# Tuning an antibody against a DUF3820 family protein

The target was a DUF3820 family protein: MNLGSSPDPNHLIELANYKMPFGKYEGRYLANIPEYYFVWFKQKGFPEGKLGRMMAEMYELKLNGLEGLVQKLIKK

The starting antibody Fv, with its heavy chain (HC) and light chain (LC) each numbered sequentially: VH: EVQLVESGGGLVQPGGSLRLSCAASGFSPSRLGAHWVRQAPGKGLEWVASIFPSVSFSSYADSVKGRFTISADTSKNTAYLQMNSLRAEDTAVYYCARAGSSSVSGPYRRGFAYWGQGTLVTVSS VL: DIQMTQSPSSLSASVGDRVTITCRASQSIDRILAWYQQKPGKAPKLLIYSAFIRNSGVPSRFSGSRSGTDFTLTISSLQPEDFATYYCQQKKGSTRTFGQGTKVEIK

Modelled complex:
């Protein structure tokens, strides 16, 4: 099965608007949380479930300099 | 042991098509990005395309946009490059590459830490 | 797109020399820069990522530094196995552009 070769706009929009539900950055869009916080979670393990998947995806975007793609999708 | 193996290169006429594959082994199945880099004979490295399956995103060098399509099958840990409307200037060794880590607990390397040995594509009449 | 201007395009050096190779980015790329070594007929090998961090197994004579948009690869004491072509690569945004390369040759 081939994964799409282009972005799924709905997934990227959801990722862009996903907020941290606890901790130091509670209520902040994941896209606006500093990279060092994701490094800490990477070392300890991301949370189970949807939050963990979203955090891992956001971390990949930050590591590859791609967070700008989702930051412009944040709803105002 | 981590290994990337390209296949699918060969001789093709201008206007033709080829599909390259990059099979990864020694990685845990992952949604980490995959990349294609080419090198024309006697020339430098040129980035061609990248795919990030976890966010369903791909990007292309201007020289190949509209002609090449990168895709991935994460269940097979394999990336693909579909090359259409081939031109003589597409003649190169095509490498696949990956950044990141081969294990969950290893350091994430932002550069392309893993490379295949390349597959030659020759576009010639 | 971000342009990477690598200099020099080639240099000659002797074993034991200190060698410096520079890449200038056309705009800020933060520290999202990597250095690669390539020998003829071989795939590139990652030396440095995030401008400063040596990849596993890379000798300590290789180091990276940054001043603004200028990035430098330094080989503190050139060894016979270091004669190769070196490339920088930026990874900010959606593109992954390489510099044109620097060939390091025996003097």
């Amino acid at each position: 099965m081939n994964l799409g070769s282009s972005p799924d706009p709905n997934h990227l929009i959801e990722l862009a608007n996903y907020k941290m539900p606890f901790g130091k950055y509670e209520g902040r869009y994941l896209a606006n949380i500093p990279e060092y916080y994701f490094v800490w979670f990477k070392q300890k393990g991301f949370p189970e479930g949807k939050l963990g998947r979203m955090m891992a995806e956001m971390y990949e975007l930050k590591l590859n300099g791609l967070e700008g793609l989702v930051q412009k999708l944040i709803k105002k | 042991e981590v290994q990337l193996v390209e296949s699918g290169g060969g001789l093709v006429q201008p206007g033709g098509s080829l599909r390259l594959s990059c099979a990864a082994s020694g990685f845990s199945p992952s949604r980490l990005g995959a990349h294609w880099v080419r090198q024309a004979p006697g020339k430098g490295l040129e980035w061609v395309a990248s795919i990030f399956p976890s966010v369903s995103f791909s990007s292309y060098a201007d020289s190949v946009k509209g002609r090449f399509t990168i895709s991935a099958d994460t269940s097979k840990n394999t990336a693909y490059l579909q090359m259409n409307s081939l031109r003589a200037e597409d003649t190169a060794v095509y490498y696949c590459a990956r950044a990141g880590s081969s294990s969950v607990s290893g350091p994430y390397r932002r550069g392309f830490a893993y490379w295949g040995q390349g597959t030659l594509v020759t576009v010639s009449s | 797109d971000i342009q990477m201007t690598q200099s020099p395009s080639s240099l000659s050096a002797s074993v034991g020399d200190r060698v410096t190779i520079t890449c200038r980015a056309s705009q800020s790329i933060d520290r999202i820069l990597a250095w690669y070594q390539q020998k003829p007929g071989k795939a590139p090998k990652l030396l440095i990522y995030s401008a400063f961090i040596r990849n596993s197994g890379v000798p300590s004579r290789f180091s990276g530094s940054r001043s603004g948009t200028d990035f430098t690869l330094t080989i503190s004491s050139l060894q016979p196995e270091d004669f190769a072509t070196y490339y920088c690569q930026q990874k900010k945004g959606s593109t992954r552009t390489f510099g044109q390369g620097t060939k390091v040759e025996i003097k």

Every structure here was predicted, and every outcome was computed from those models rather than measured.

## 1. HC F52L and S102Y

The predicted effect of HC F52L with S102Y was negative. In the parent, HC Phe52 in CDR-H2 rested against target Asn64 and Leu66, while HC Ser102 in CDR-H3 had no stable partner. The mutant could not be placed reliably, so contacts could not explain the decline.

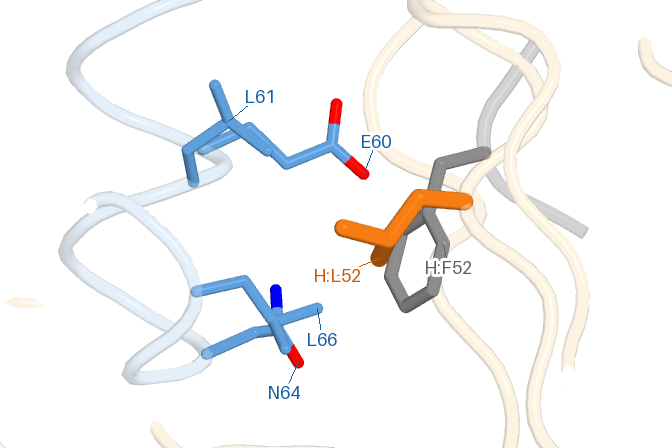
HC F52L near target Glu60, Leu61, Asn64 and Leu66, with the old side chain gray, the new one orange and target residues blue. Each close-up shows one of several predicted models, with close polar atoms joined by dashes; the discussion ignores those that don't recur across predictions.

## 2. HC F52L and Y108M

Pairing HC F52L with Y108M had a strongly positive predicted effect, and this mutant became the parent. HC Tyr108 had touched target Leu63 and hydrogen-bonded to Asn64. In a shifted pose, HC Met108 lay among target Glu35, Val39, Tyr59, Lys62 and Leu63, and HC Leu52 added target Leu61 to its contacts.

A flexible methionine may fit this largely nonpolar helical patch better than a rigid ring, although neither substitution was tested alone. Elsewhere, HC His35 gained a hydrogen bond to target Asn64, while HC Ser54 lost its bond to target Glu60.

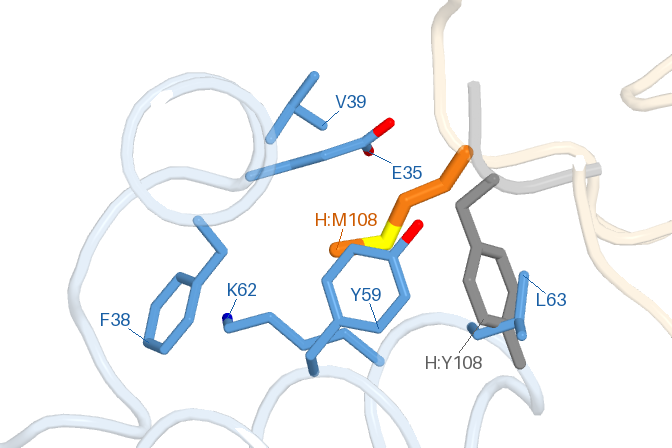
HC Y108M among target Glu35, Val39, Tyr59, Lys62 and Leu63, with the old binder laid onto the new pose.

## 3. HC S30N, S56K, G106N and R109E

Together, HC S30N, S56K, G106N and R109E had a negative predicted effect. The pose moved, and HC Lys56 met target Asp8, while both new asparagines only grazed the surface. HC Glu109 settled against target Gly65, close to Glu67. Repulsion between those carboxylates may have contributed to the setback.

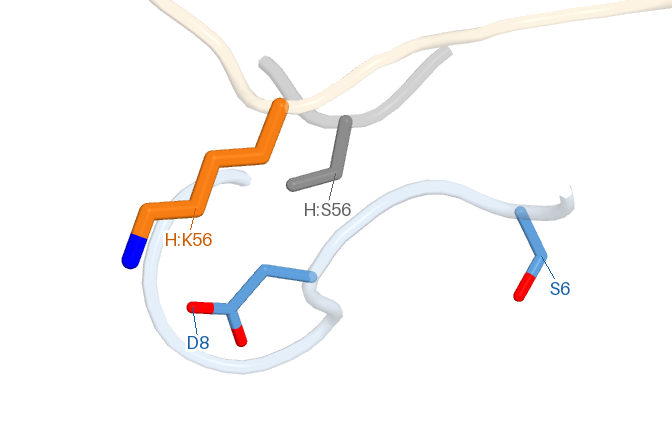
HC S56K beside target Ser6 and Asp8.

## 4. HC G106D and R110S

For HC G106D plus R110S, the prediction was strongly negative. HC Gly106 had only brushed target Val39, but HC Arg110 had formed a salt bridge with target Glu35, bonded to the Lys62 backbone and leaned on Leu63. Serine has neither that reach nor that charge. This is a plausible cause, though the mutant gave no dependable pose and the added aspartate could also have mattered.

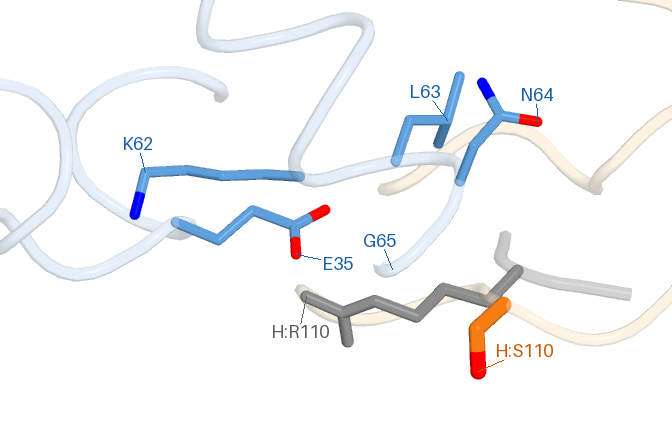
HC R110S near target Glu35, Lys62 and Leu63.

## 5. HC V55L and S101G

HC V55L and S101G produced a positive predicted effect, and both were carried forward. HC Val55 had contacted target Leu12 and Leu61, whereas the longer leucine lay along Glu57, Glu60 and Leu61, presumably using the glutamates' nonpolar stems. HC position 101 remained at the fringe.

As the pose shifted, HC Ser56 and Ser58 gained backbone hydrogen bonds with target Ser6 and Ser5, respectively. These may have helped offset HC Leu52 losing touch with target Leu61 and Leu66.

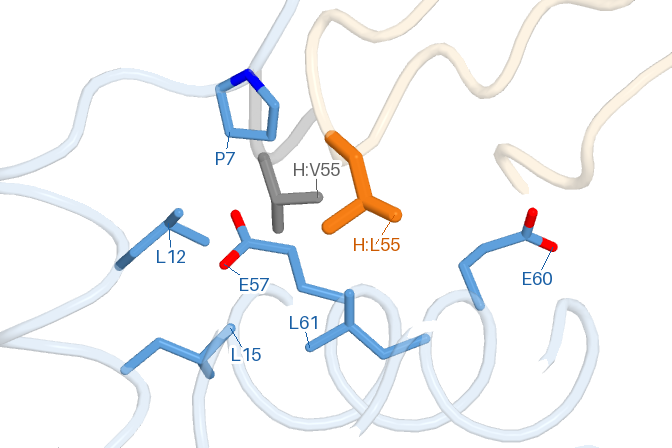
HC V55L with target Leu12, Glu57, Glu60 and Leu61.

## 6. HC S54I and S56G, LC G93T

The predicted effect of HC S54I and S56G with LC G93T was roughly neutral, so the parent stayed. HC Ile54 covered target Ala56, Glu57 and Glu60, a surface serine had hardly reached. However, HC Gly56 lacked the parent's hydrogen bonds to target Ser5 and Ser6, and LC Thr93 found no lasting contact. Gains and losses may have cancelled.

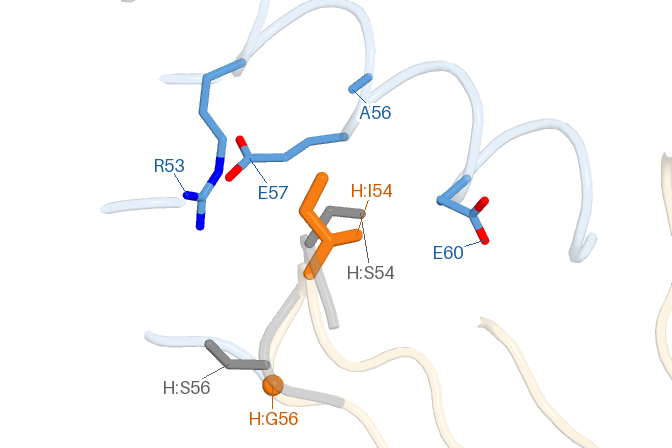
HC S54I and S56G, shown with target Arg53, Ala56, Glu57 and Glu60.

## 7. HC G101N, S103D and M108L, LC I32Y

Combining HC G101N, S103D and M108L with LC I32Y gave a strongly negative predicted effect. No trustworthy pose emerged. Of the replaced residues, only HC Met108 had been extensively engaged, so branched leucine may have fitted poorly around target Val39, Tyr59 and Leu63. The other substitutions could equally have crowded the interface or reshaped CDR-H3.

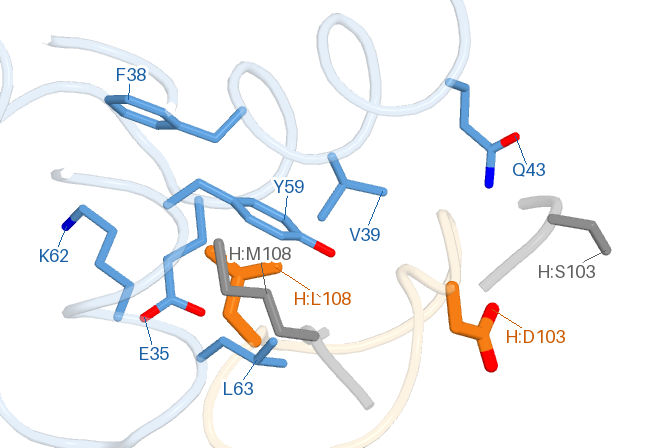
HC M108L and S103D near target Glu35, Val39, Gln43, Tyr59 and Leu63.

## 8. HC A34I and F57Y

HC A34I with F57Y came out strongly negative in the prediction. HC Phe57 had rested on target Pro7, whereas HC Ala34 had no consistent target contact. A bulkier residue at 34 might have disturbed the antibody's own packing, but the model was too uncertain to assign blame.

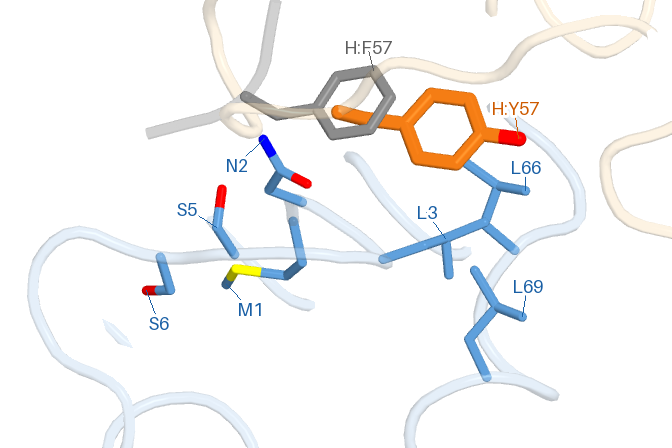
HC F57Y with target Ser5, Ser6, Leu66 and Leu69.

## 9. HC L32E and S58Y

Introducing HC L32E and S58Y had a negative predicted effect. HC Leu32 had contacted target Lys42, Tyr59 and Glu60. Glutamate there gained a salt bridge to Lys42 but also sat near the like-charged Glu60. HC Tyr58 touched target Asn2 in place of serine's hydrogen bonds to Ser5, and HC Ser56 lost its bonds too. The new salt bridge apparently could not cover those costs.

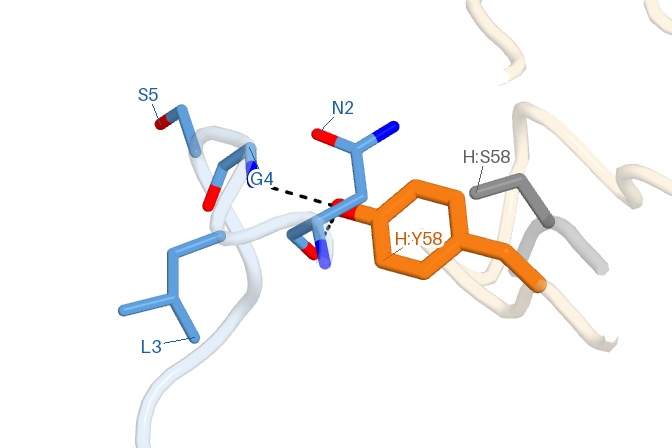
HC S58Y beside target Asn2, Leu3, Gly4 and Ser5.

## 10. HC S30N, G33S, L52I and L55V

With HC S30N, G33S, L52I and L55V, the predicted effect was negative. HC Asn30 had no regular partner, HC Ile52 kept the contact with target Asn64, and HC Ser33 hydrogen-bonded to target Glu60. The shorter HC Val55 no longer reached that glutamate, and the shifted pose lost backbone bonds to target Ser5 and Ser6. Undoing these gains from mutant 5 may explain the result.

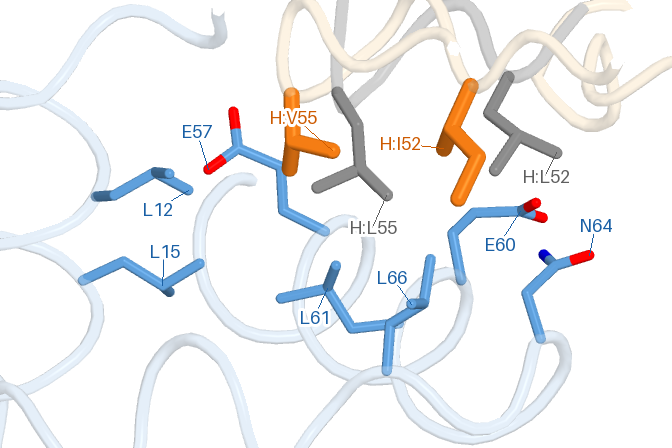
HC L55V and L52I near target Glu57, Glu60, Leu61 and Asn64.

## 11. HC L32F, S54D and S56D

HC L32F, S54D and S56D had a large negative predicted effect. The complex could not be modelled with confidence. In the parent, HC Ser54 sat near target Glu57 and Glu60, where an aspartate would probably be repelled. The other substitutions put at risk the bonds from HC Ser56 to target Ser5 and Ser6, and the packing of HC Leu32.

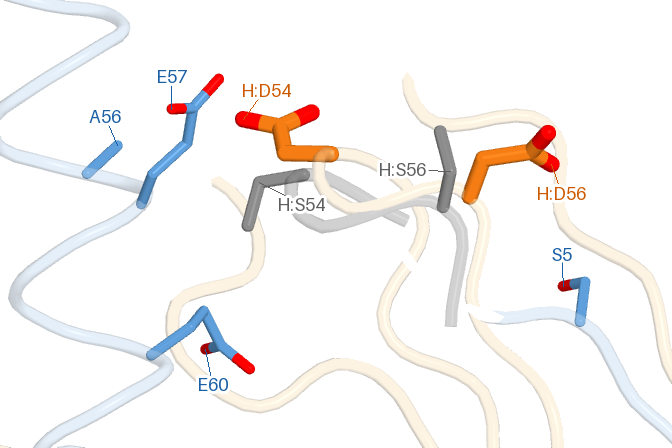
HC S56D and S54D, laid onto the parent's pose, near target Ser5, Ala56, Glu57 and Glu60.

## 12. HC F57Y and A99P, LC D30Y

For HC F57Y and A99P with LC D30Y, the predicted effect was positive, making this the new parent. HC Tyr57 kept the contact with target Pro7 and added Leu66 and Leu69. HC Pro99 sat on target Leu63 as alanine had, perhaps stiffening CDR-H3, while LC Tyr30 made no persistent contact.

Mutant 8 had carried F57Y on the same parent. The contrast suggests that A34I caused the trouble there, or that the accompanying substitutions compensated here.

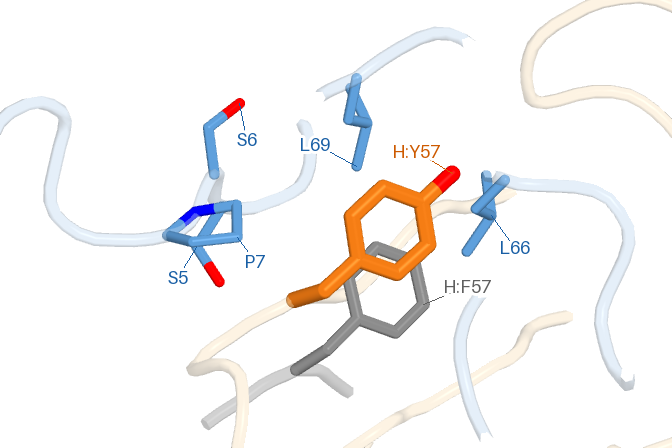
HC F57Y alongside target Pro7, Leu66 and Leu69.

## 13. HC L55I, Y57N and P99G, LC K91S

The set of HC L55I, Y57N and P99G plus LC K91S was predicted to be strongly negative. All the original residues had been in contact, including HC Leu55 with target Glu57 and Leu61, and LC Lys91 with target Asn64 and Leu66. Shrinking three of them probably removed packing around the target's leucines, though there was no reliable pose to confirm it.

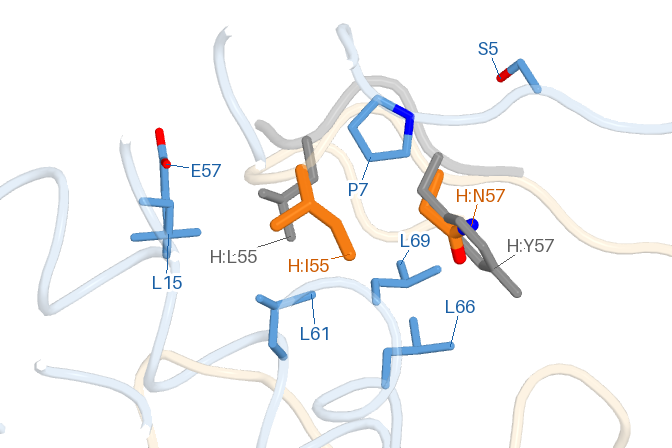
HC L55I and Y57N, overlaid on the parent's pose, with target Pro7, Glu57, Leu61, Leu66 and Leu69.

## 14. HC L32F, Y57D and G100I

HC L32F, Y57D and G100I gave a sharply negative predicted effect, with the antibody's placement unresolved. Aspartate at HC 57 would put a charge where a ring had met nonpolar target Pro7, Leu66 and Leu69. HC Leu32 and Gly100 had only skimmed target Glu60 and Leu63, respectively, but may have lacked room to grow.

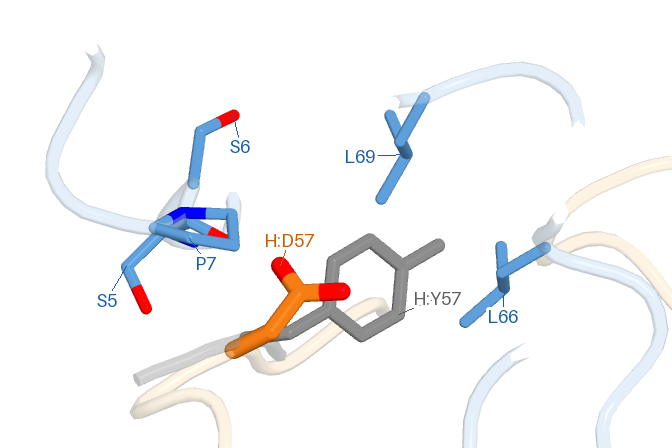
HC Y57D, superimposed on the parent's pose, near target Pro7, Leu66 and Leu69.

## 15. HC R31S, S54I, S102Y and R109Q

The predicted effect of HC R31S, S54I, S102Y and R109Q was positive, and all were kept. HC Ser31 removed a positive charge near target Lys42, and HC Ile54 again covered target Ala56, Glu57 and Glu60. Unlike the unengaged serine, HC Tyr102 hydrogen-bonded to target Glu60 and Asn64 and pressed against Glu60 and Leu63. HC position 109 stayed peripheral.

No single substitution can take the credit. S54I had appeared in a neutral mutant and S102Y in a negative one, so their value may depend on context.

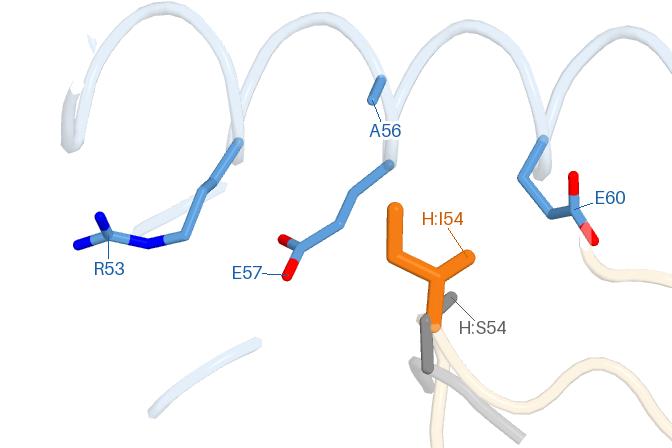
HC S54I beside target Arg53, Ala56, Glu57 and Glu60.

## What this target wants from a binder

Mutant 15 was the best design overall, predicted to be far better than the start, with a confidently modelled interface: VH: EVQLVESGGGLVQPGGSLRLSCAASGFSPSSLGAHWVRQAPGKGLEWVASILPILSYSSYADSVKGRFTISADTSKNTAYLQMNSLRAEDTAVYYCARPGGYSVSGPMQRGFAYWGQGTLVTVSS VL: DIQMTQSPSSLSASVGDRVTITCRASQSIYRILAWYQQKPGKAPKLLIYSAFIRNSGVPSRFSGSRSGTDFTLTISSLQPEDFATYYCQQKKGSTRTFGQGTKVEIK

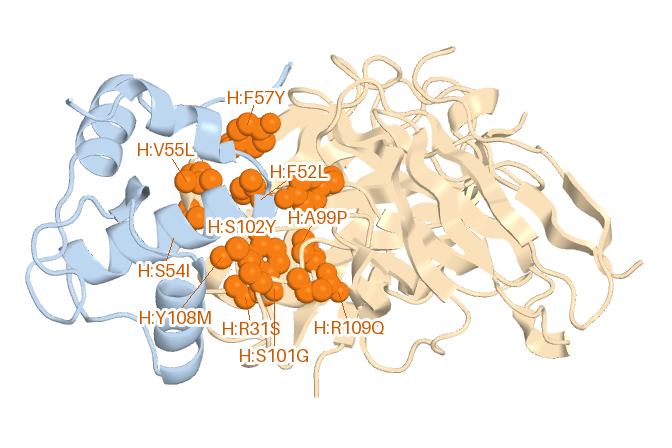
The final complex, with the target pale blue, the binder pale orange and side chains that differ from the start as orange spheres.

The predictions favored nonpolar coverage of the target's helical face. In CDR-H3, that meant flexible HC Met108 between target Val39, Tyr59 and Leu63, with HC Pro99 and Tyr102 also gathered around Leu63. In CDR-H2, it meant aliphatic HC Leu52, Ile54 and Leu55 along target Ala56 to Asn64, and aromatic HC Tyr57 against target Leu66.

The favored polar anchors were HC Arg110 and LC Arg31, both salt-bridged to target Glu35, and the small HC Ser56 and Ser58, hydrogen-bonded to target Ser5.

Because substitutions always came in groups, individual preferences remain inferences. With that caveat, the predictions argued against placing acidic residues near target Glu57, Glu60 or Glu67, replacing the serines at HC 56 and 58, or giving up the ring at HC 57, the methionine at HC 108 or the arginine at HC 110.